# Side-chain changes in a nanobody against a DUF2383 protein

A lone phenylalanine, the last residue of its chain, sat beside the largely helical site on the target, a DUF2383 domain-containing protein from Planctomycetota.

Target: MAAKQAVQEHEAHVGETKAIANHDHDLVHELSKRIDGVWRYDQYLANAKGHDEVRDLWQELKRQDQANVDRLKDLIRKEIQAGCF

Starting nanobody: EVQLQESGGGLVQAGGSLRLSCAASGSDLDGYLVGWYRQAPGKQREVVAVILKGVPLYYVDSVKGRFTISRDNAKNTVYLQMNSLKPEDTAVYYCNVRNVDNWDYEEWGKGTLVTVSS

Predicted complex (target, then binder):
Amino acid sequence: MAAKQAVQEHEAHVGETKAIANHDHDLVHELSKRIDGVWRYDQYLANAKGHDEVRDLWQELKRQDQANVDRLKDLIRKEIQAGCF
Amino acid sequence: EVQLQESGGGLVQAGGSLRLSCAASGSDLDGYLVGWYRQAPGKQREVVAVILKGVPLYYVDSVKGRFTISRDNAKNTVYLQMNSLKPEDTAVYYCNVRNVDNWDYEEWGKGTLVTVSS
């Protein structure tokens, strides 16, 4: 982790530990999965032409994952500001 | 393994613009957290901007509104558009990638020098 320094004035992420690295990894990994999901539902919607109830489900799941993406971005941004990345 | 090639640095007058490029080979950047970092002489390296799968995640406060990180999927390249440059932006700029699925894997570019004259 050459880009980060151990000395920080922000949050409890002082220093590099295995638990802190796993926490940051979990956030980024989850964001990656939710981004994939958002445009995967676009493919599902294209496949489900004429199937209104199925399309309603895909649209709802897409909306939920878009909200998840927004929240994950906010949390990751805070971690980066705190020097955790 | 991923190999990174930065380009686009140079000498520019204050108020000018540059676009940095980080072209990757060996793997699709979609699987990586990609960032631009910079290091001015005598200072610690700092994160400038971060992007994941075409989604910008972070800009350091000093560059917000002036710098834009973006990705061209077809070229497997991440850009940093640097507008309204100031002398304090003078630094070596580095591209960094970190594998989202194998978090221990990280690569750095060799850096590209940006010098902003007043």
């Amino acid at each position: 982790m050459a880009a980060k320094q151990a000395v920080q004035e922000h949050e409890a992420h002082v220093g590099e530990t295995k638990a802190i690295a796993n926490h940051d990894h979990d956030l980024v990994h989850e964001l990656s999965k939710r981004i994939d999901g958002v445009w995967r539902y676009d493919q599902y919607l294209a496949n489900a032409k004429g199937h209104d109830e199925v399309r309603d489900l895909w649209q709802e799941l897409k909306r939920q994952d878009q909200a998840n993406v927004d929240r994950l971005k906010d949390l990751i941004r805070k971690e980066i500001q705190a020097g955790c990345f | 393994e991923v190999q990174l090639q930065e380009s686009g640095g140079g000498l520019v007058q204050a108020g000018g613009s540059l676009r940095l490029s980080c072209a990757a080979s060996g793997s699709d950047l979609d699987g990586y957290l990609v960032g631009w970092y910079r290091q001015a002489p005598g200072k610690q390296r700092e994160v400038v901007a971060v992007i994941l799968k075409g989604v910008p995640l972070y800009y350091v406060d000093s560059v917000k509104g002036r710098f834009t990180i973006s990705r061209d999927n077809a070229k497997n390249t991440v850009y940093l558009q640097m507008n309204s440059l100031k002398p304090e932006d003078t630094a070596v700029y580095y591209c960094n990638v970190r594998n989202v699925d194998n978090w221990d894997y990280e690569e750095w570019g060799k850096g590209t020098l940006v010098t902003v004259s007043s």

Nothing was measured in a lab: all structures and effects were computed predictions. Each design was built on and compared with the baseline, the best so far. Numbering ran sequentially along each chain, without an antibody scheme.

## 1. V55L/L57Y

In the binder's CDR2 loop, Val55 touched target Ile35 and Lys73, and Leu57 touched target Leu31, Lys73 and Arg77. Here the changes sharply lowered predicted binding. No reliable pose emerged, perhaps because the larger side chains crowded the helices.

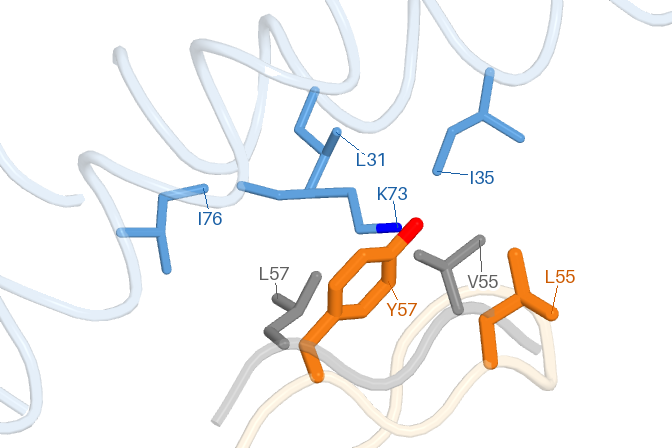
V55L/L57Y near target Leu31, Ile35 and Lys73, with old side chains gray, new ones orange and target residues blue. Throughout, dashed lines are the polar contacts of just the one model drawn; the text goes by what most predictions agree on, which may be fewer bonds.

## 2. L52P/Y58F

In CDR2, Leu52 lay against target Leu31, Ser32 and Ile35, and Tyr58 against target Ile80 and Gln81. Following these changes, the nanobody was expected to bind far less tightly. Its placement became uncertain; proline may have distorted the loop, though the lost hydroxyl could also have mattered.

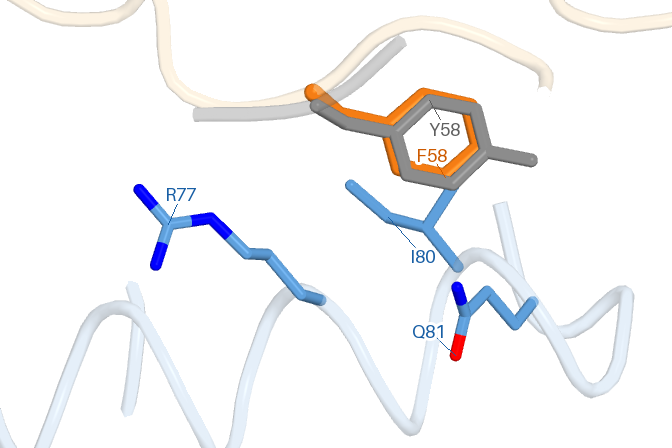
Y58F near target Arg77, Ile80 and Gln81.

## 3. L52I/W103N

Leu52 touched target Leu31, Ser32 and Ile35, while CDR3's Trp103 covered target Asp24, His25 and Val28. The predicted outcome was a gain, and this design became the baseline.

The pose shifted, and Ile52 kept target Leu31 and Ser32. Asn103 hydrogen-bonded to target Asn22, His25 and the backbone of Ala19 and Ile20, while framework Tyr37 reached target Phe85. A small amide plausibly suited the target loop's exposed backbone, though neither change was tested alone.

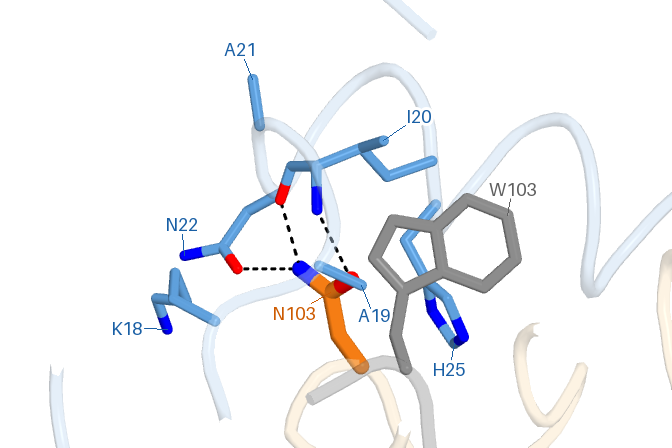
W103N near target Ala19, Ile20, Asn22 and His25, with the old binder laid onto the new pose.

## 4. L57M/N103Y

Leu57 rested on target Leu31 and Lys73, and Asn103 bonded to the target loop. Here modelled binding fell steeply. Met57 added target Ile76, but Tyr103 traded the loop hydrogen bonds for one to target Asp26, probably a poor exchange.

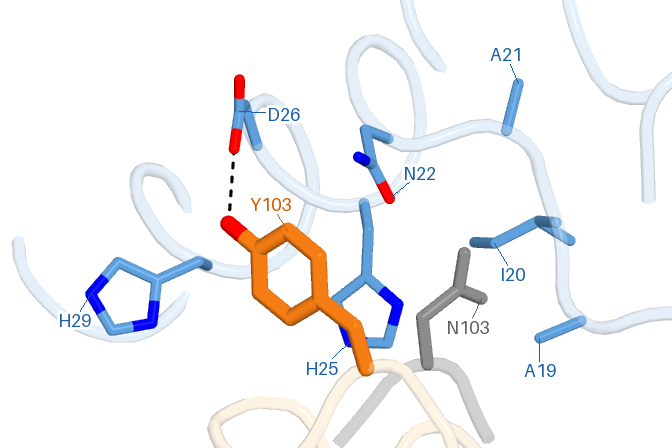
N103Y near target Ala19, Asn22, His25 and Asp26.

## 5. Y58D/D101S

Tyr58 lay on target Arg77, Ile80 and Gln81; CDR3's Asp101 bonded to target His29 and Lys33. Following the changes, much weaker binding was predicted. No dependable pose remained, possibly because aromatic packing and a salt bridge were removed together.

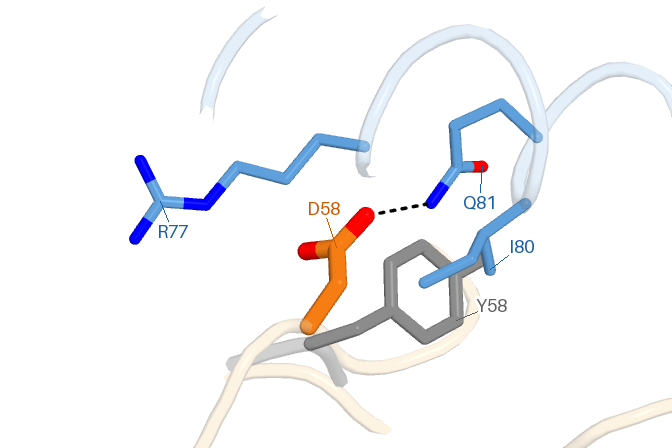
Y58D near target Arg77, Ile80 and Gln81.

## 6. L33G/E106T

CDR1's Leu33 touched target Val28 and Phe85, and CDR3's Glu106 touched target Ala19. The computed outcome was a large loss. The nanobody could not be placed reliably; glycine may have left the hydrophobic patch uncovered.

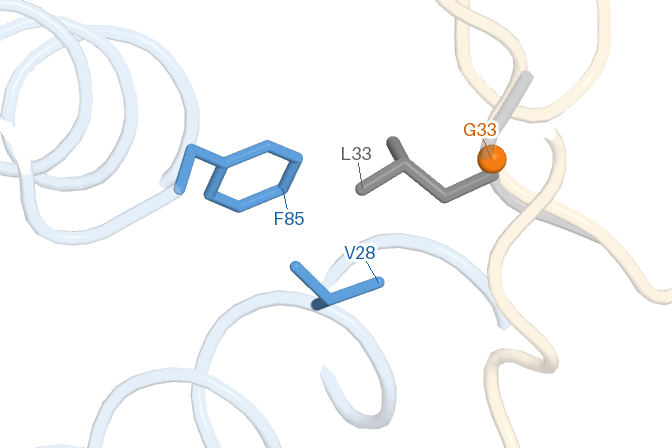
L33G near target Val28 and Phe85.

## 7. L33T/L57A

Leu33 met target Val28 and Phe85, while Leu57's side chain met target Leu31 and Lys73. Here the pair greatly reduced predicted binding. The pose was unresolved, and shrinking two leucines probably removed too much nonpolar surface.

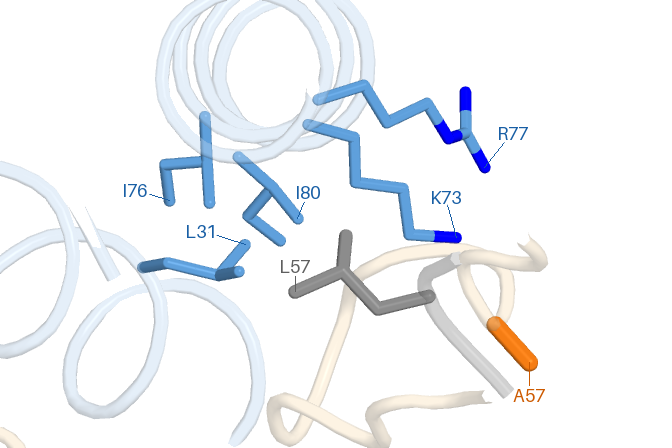
L57A near target Leu31, Lys73 and Arg77, with the variant laid onto the earlier pose.

## 8. R98L/E106W

In CDR3, Arg98 contacted target Ala19, Ile20 and Phe85, and Glu106 contacted target Ala19. Following these changes, far looser binding was expected. Leu98 kept only target Ile20, and Trp106 found no stable partner, suggesting that added hydrophobicity could not replace long, flexible side chains here.

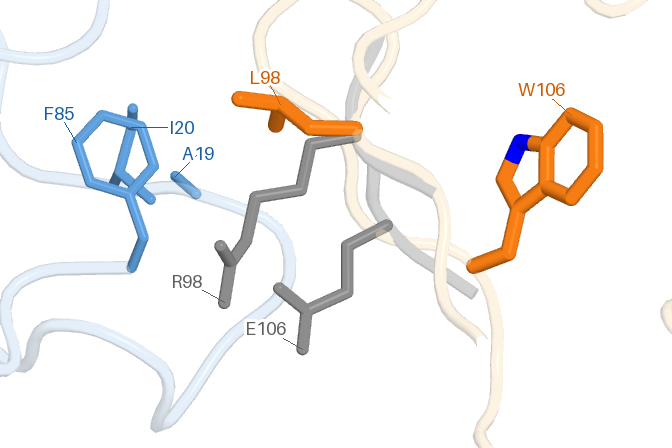
R98L/E106W near target Ala19, Ile20 and Phe85.

## 9. V55I/R98K

Val55 only grazed target Lys73, while Arg98 lay against target Ala19, Ile20 and Phe85. The predicted outcome was a gain, and both changes entered the baseline.

Ile55 packed against target Ile35 and Trp39, Lys98 retained target Ala19 and Ile20, and binder Lys53 regained packing on target Asp36. Isoleucine's extra carbon may have helped it reach that hydrophobic patch, although the two effects were not separated.

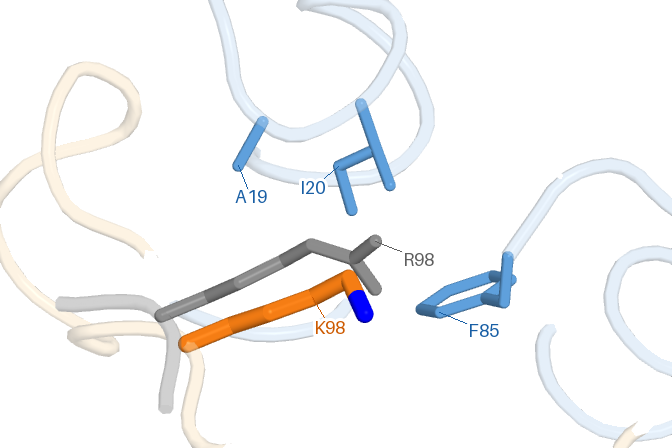
R98K near target Ala19, Ile20 and Phe85.

## 10. N99H/D101P

In CDR3, Asn99's backbone hydrogen-bonded to target His25, and Asp101 to target His29. Here the changes lowered computed binding. Both new residues made only marginal contact, and binder Val100 lost its backbone bond to target His29. The missing bonds to the histidines were a likely cause.

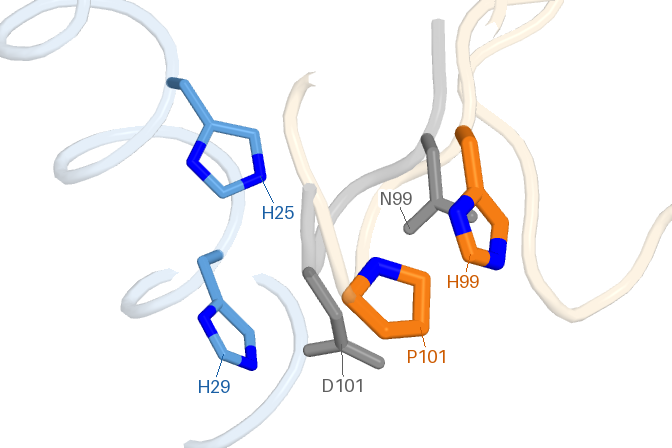
N99H/D101P near target His25 and His29.

## 11. I55V/N102P

Ile55 sat on target Ile35 and Trp39, while CDR3's Asn102 brushed target His25. Following the changes, the nanobody was predicted to bind much less tightly. No convincing pose formed. Earlier baselines had tolerated Val55, so proline's backbone constraint was the likelier culprit.

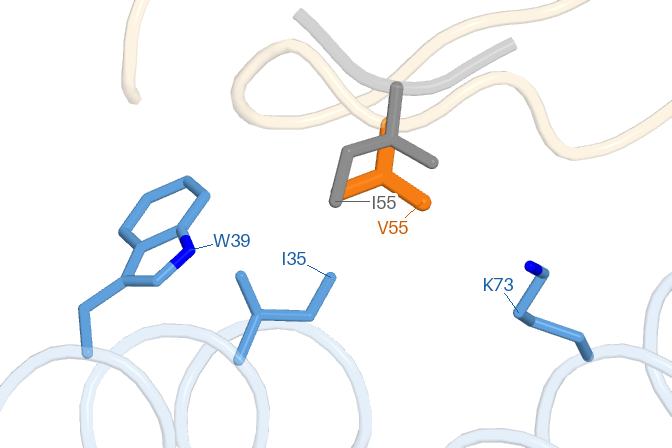
I55V near target Ile35, Trp39 and Lys73.

## 12. L33M/D104G

Leu33 touched target Val28 and Phe85, and CDR3's Asp104 formed a salt bridge with target Lys18. The modelled outcome was a loss. Met33 kept both partners, whereas Gly104 only skimmed target Thr17, so the lost bridge or a floppier loop may have been responsible.

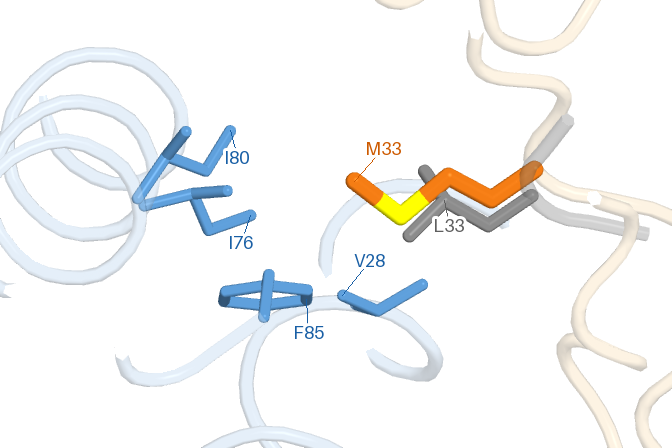
L33M near target Val28 and Phe85.

## 13. N103W/D104N

Asn103 hydrogen-bonded to target Ala19, Ile20 and Asn22, and Asp104 paired with target Lys18. Here predicted binding dropped sharply. Trp103 lay against target Ile20, His25, Val28 and Phe85, while Asn104 held no lasting contact. Aromatic packing apparently could not replace the polar network.

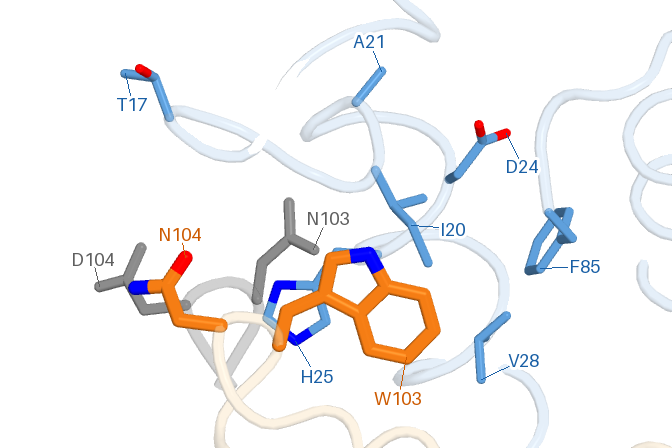
N103W/D104N near target Ile20, His25, Val28 and Phe85.

## 14. V50L/L57I

CDR2's Val50 touched target Ile80; Leu57 touched target Leu31 and Lys73, its backbone bonding to target Arg77. Following these changes, far weaker binding was expected. The pose moved, Leu50 scarcely reached its partner, and Ile57 lost the backbone bond. Side-chain shape seemed to matter even among similar hydrophobic residues.

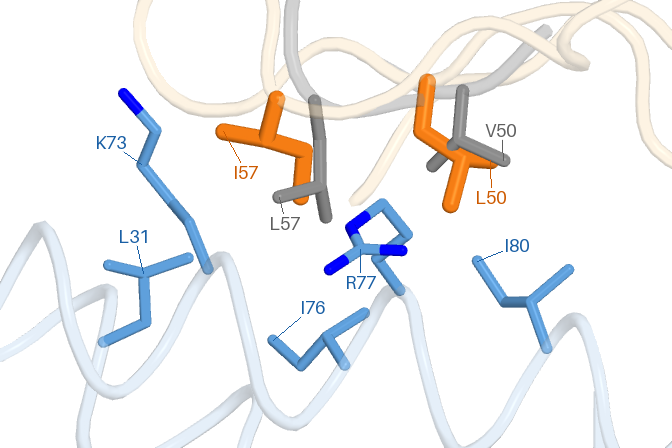
V50L/L57I near target Leu31, Lys73, Arg77 and Ile80.

## 15. L33I/Y58G

Leu33 contacted target Val28 and Phe85, and Tyr58 covered target Arg77 and Ile80. The predicted outcome was a loss. Ile33 kept only target Val28, and Gly58 made little contact. New packing by framework Val47 on target Gly83 and Phe85 apparently did not compensate.

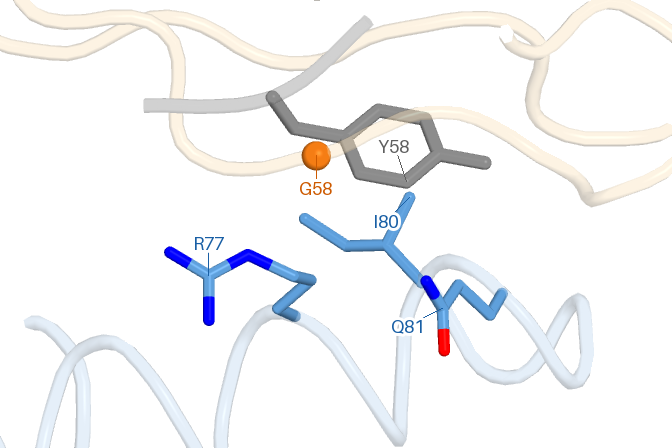
Y58G near target Arg77, Ile80 and Gln81.

## 16. D104R/Y105D

Asp104 paired with target Lys18, while neighbouring Tyr105 grazed target Ala19. Here the changes raised predicted binding, and both were carried forward.

Arg104 gave up the salt bridge but packed along target Glu16 and Lys18, hydrogen-bonding to the former's backbone. Asp105 had no persistent contact. Arginine's reach may have extended the hold on the loop; the contacts did not explain any contribution from Asp105.

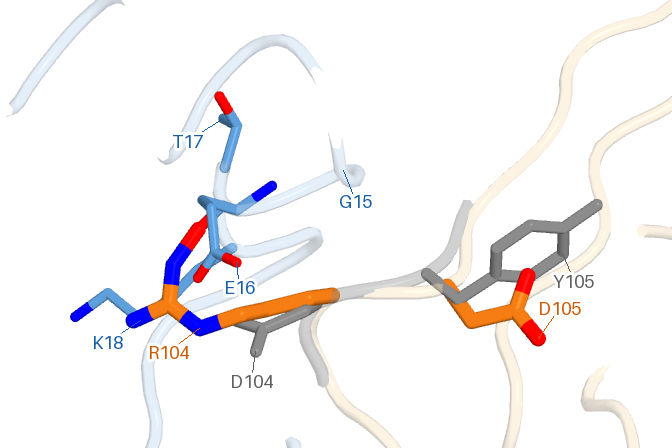
D104R/Y105D near target Glu16, Thr17 and Lys18.

## 17. I55Y/L57I

Ile55 touched target Ile35 and Trp39, and Leu57 touched target Leu31, Lys73 and Arg77. Following the changes, much looser binding was predicted. No trustworthy pose remained; tyrosine's bulk or isoleucine's branching near the backbone may have disrupted CDR2's fit.

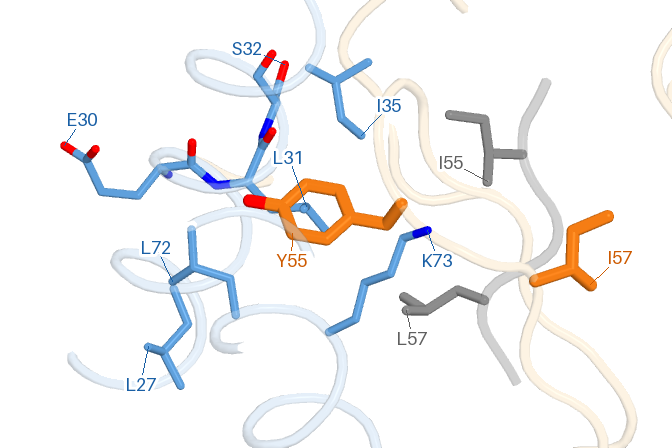
I55Y/L57I near target Leu31, Ile35 and Lys73, with the variant laid onto the earlier pose.

## The resulting nanobody

Design 16 was the overall best, carrying L52I/V55I/R98K/W103N/D104R/Y105D, and its predicted binding was far better than the starting nanobody's.

Final sequence: EVQLQESGGGLVQAGGSLRLSCAASGSDLDGYLVGWYRQAPGKQREVVAVIIKGIPLYYVDSVKGRFTISRDNAKNTVYLQMNSLKPEDTAVYYCNVKNVDNNRDEEWGKGTLVTVSS

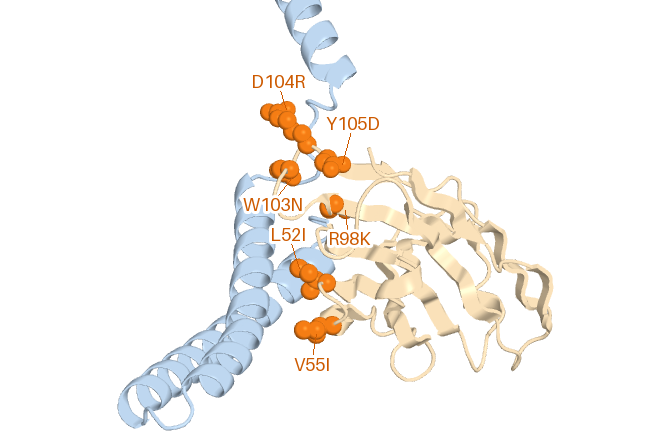
The final complex, with the target pale blue, the binder pale orange and side chains that differ from the start as orange spheres.

## What the target wanted

On the helices and terminal phenylalanine, the predictions favored closely fitted hydrophobic side chains: Leu33 on target Val28 and Phe85, Ile52 and Leu57 on target Leu31, Ile55 on target Ile35 and Trp39, and Val50 and Tyr58 on target Ile80. Binder Lys53, never varied, supplied a salt bridge to target Asp36.

In CDR3 they favored hydrogen bonding: binder residues 99 to 101 with target His25 and His29, a small amide at binder position 103 with the target loop's backbone, and Arg104 with target Glu16. Long, flexible Lys98 and Glu106 lay against target Ala19.

Because changes came in pairs, these preferences remained inferences. The predictions argued against prolines in the binder's contact loops, aromatics at position 103, stripping the ring from Tyr58, and replacing Leu33 or Leu57, even with similar residues.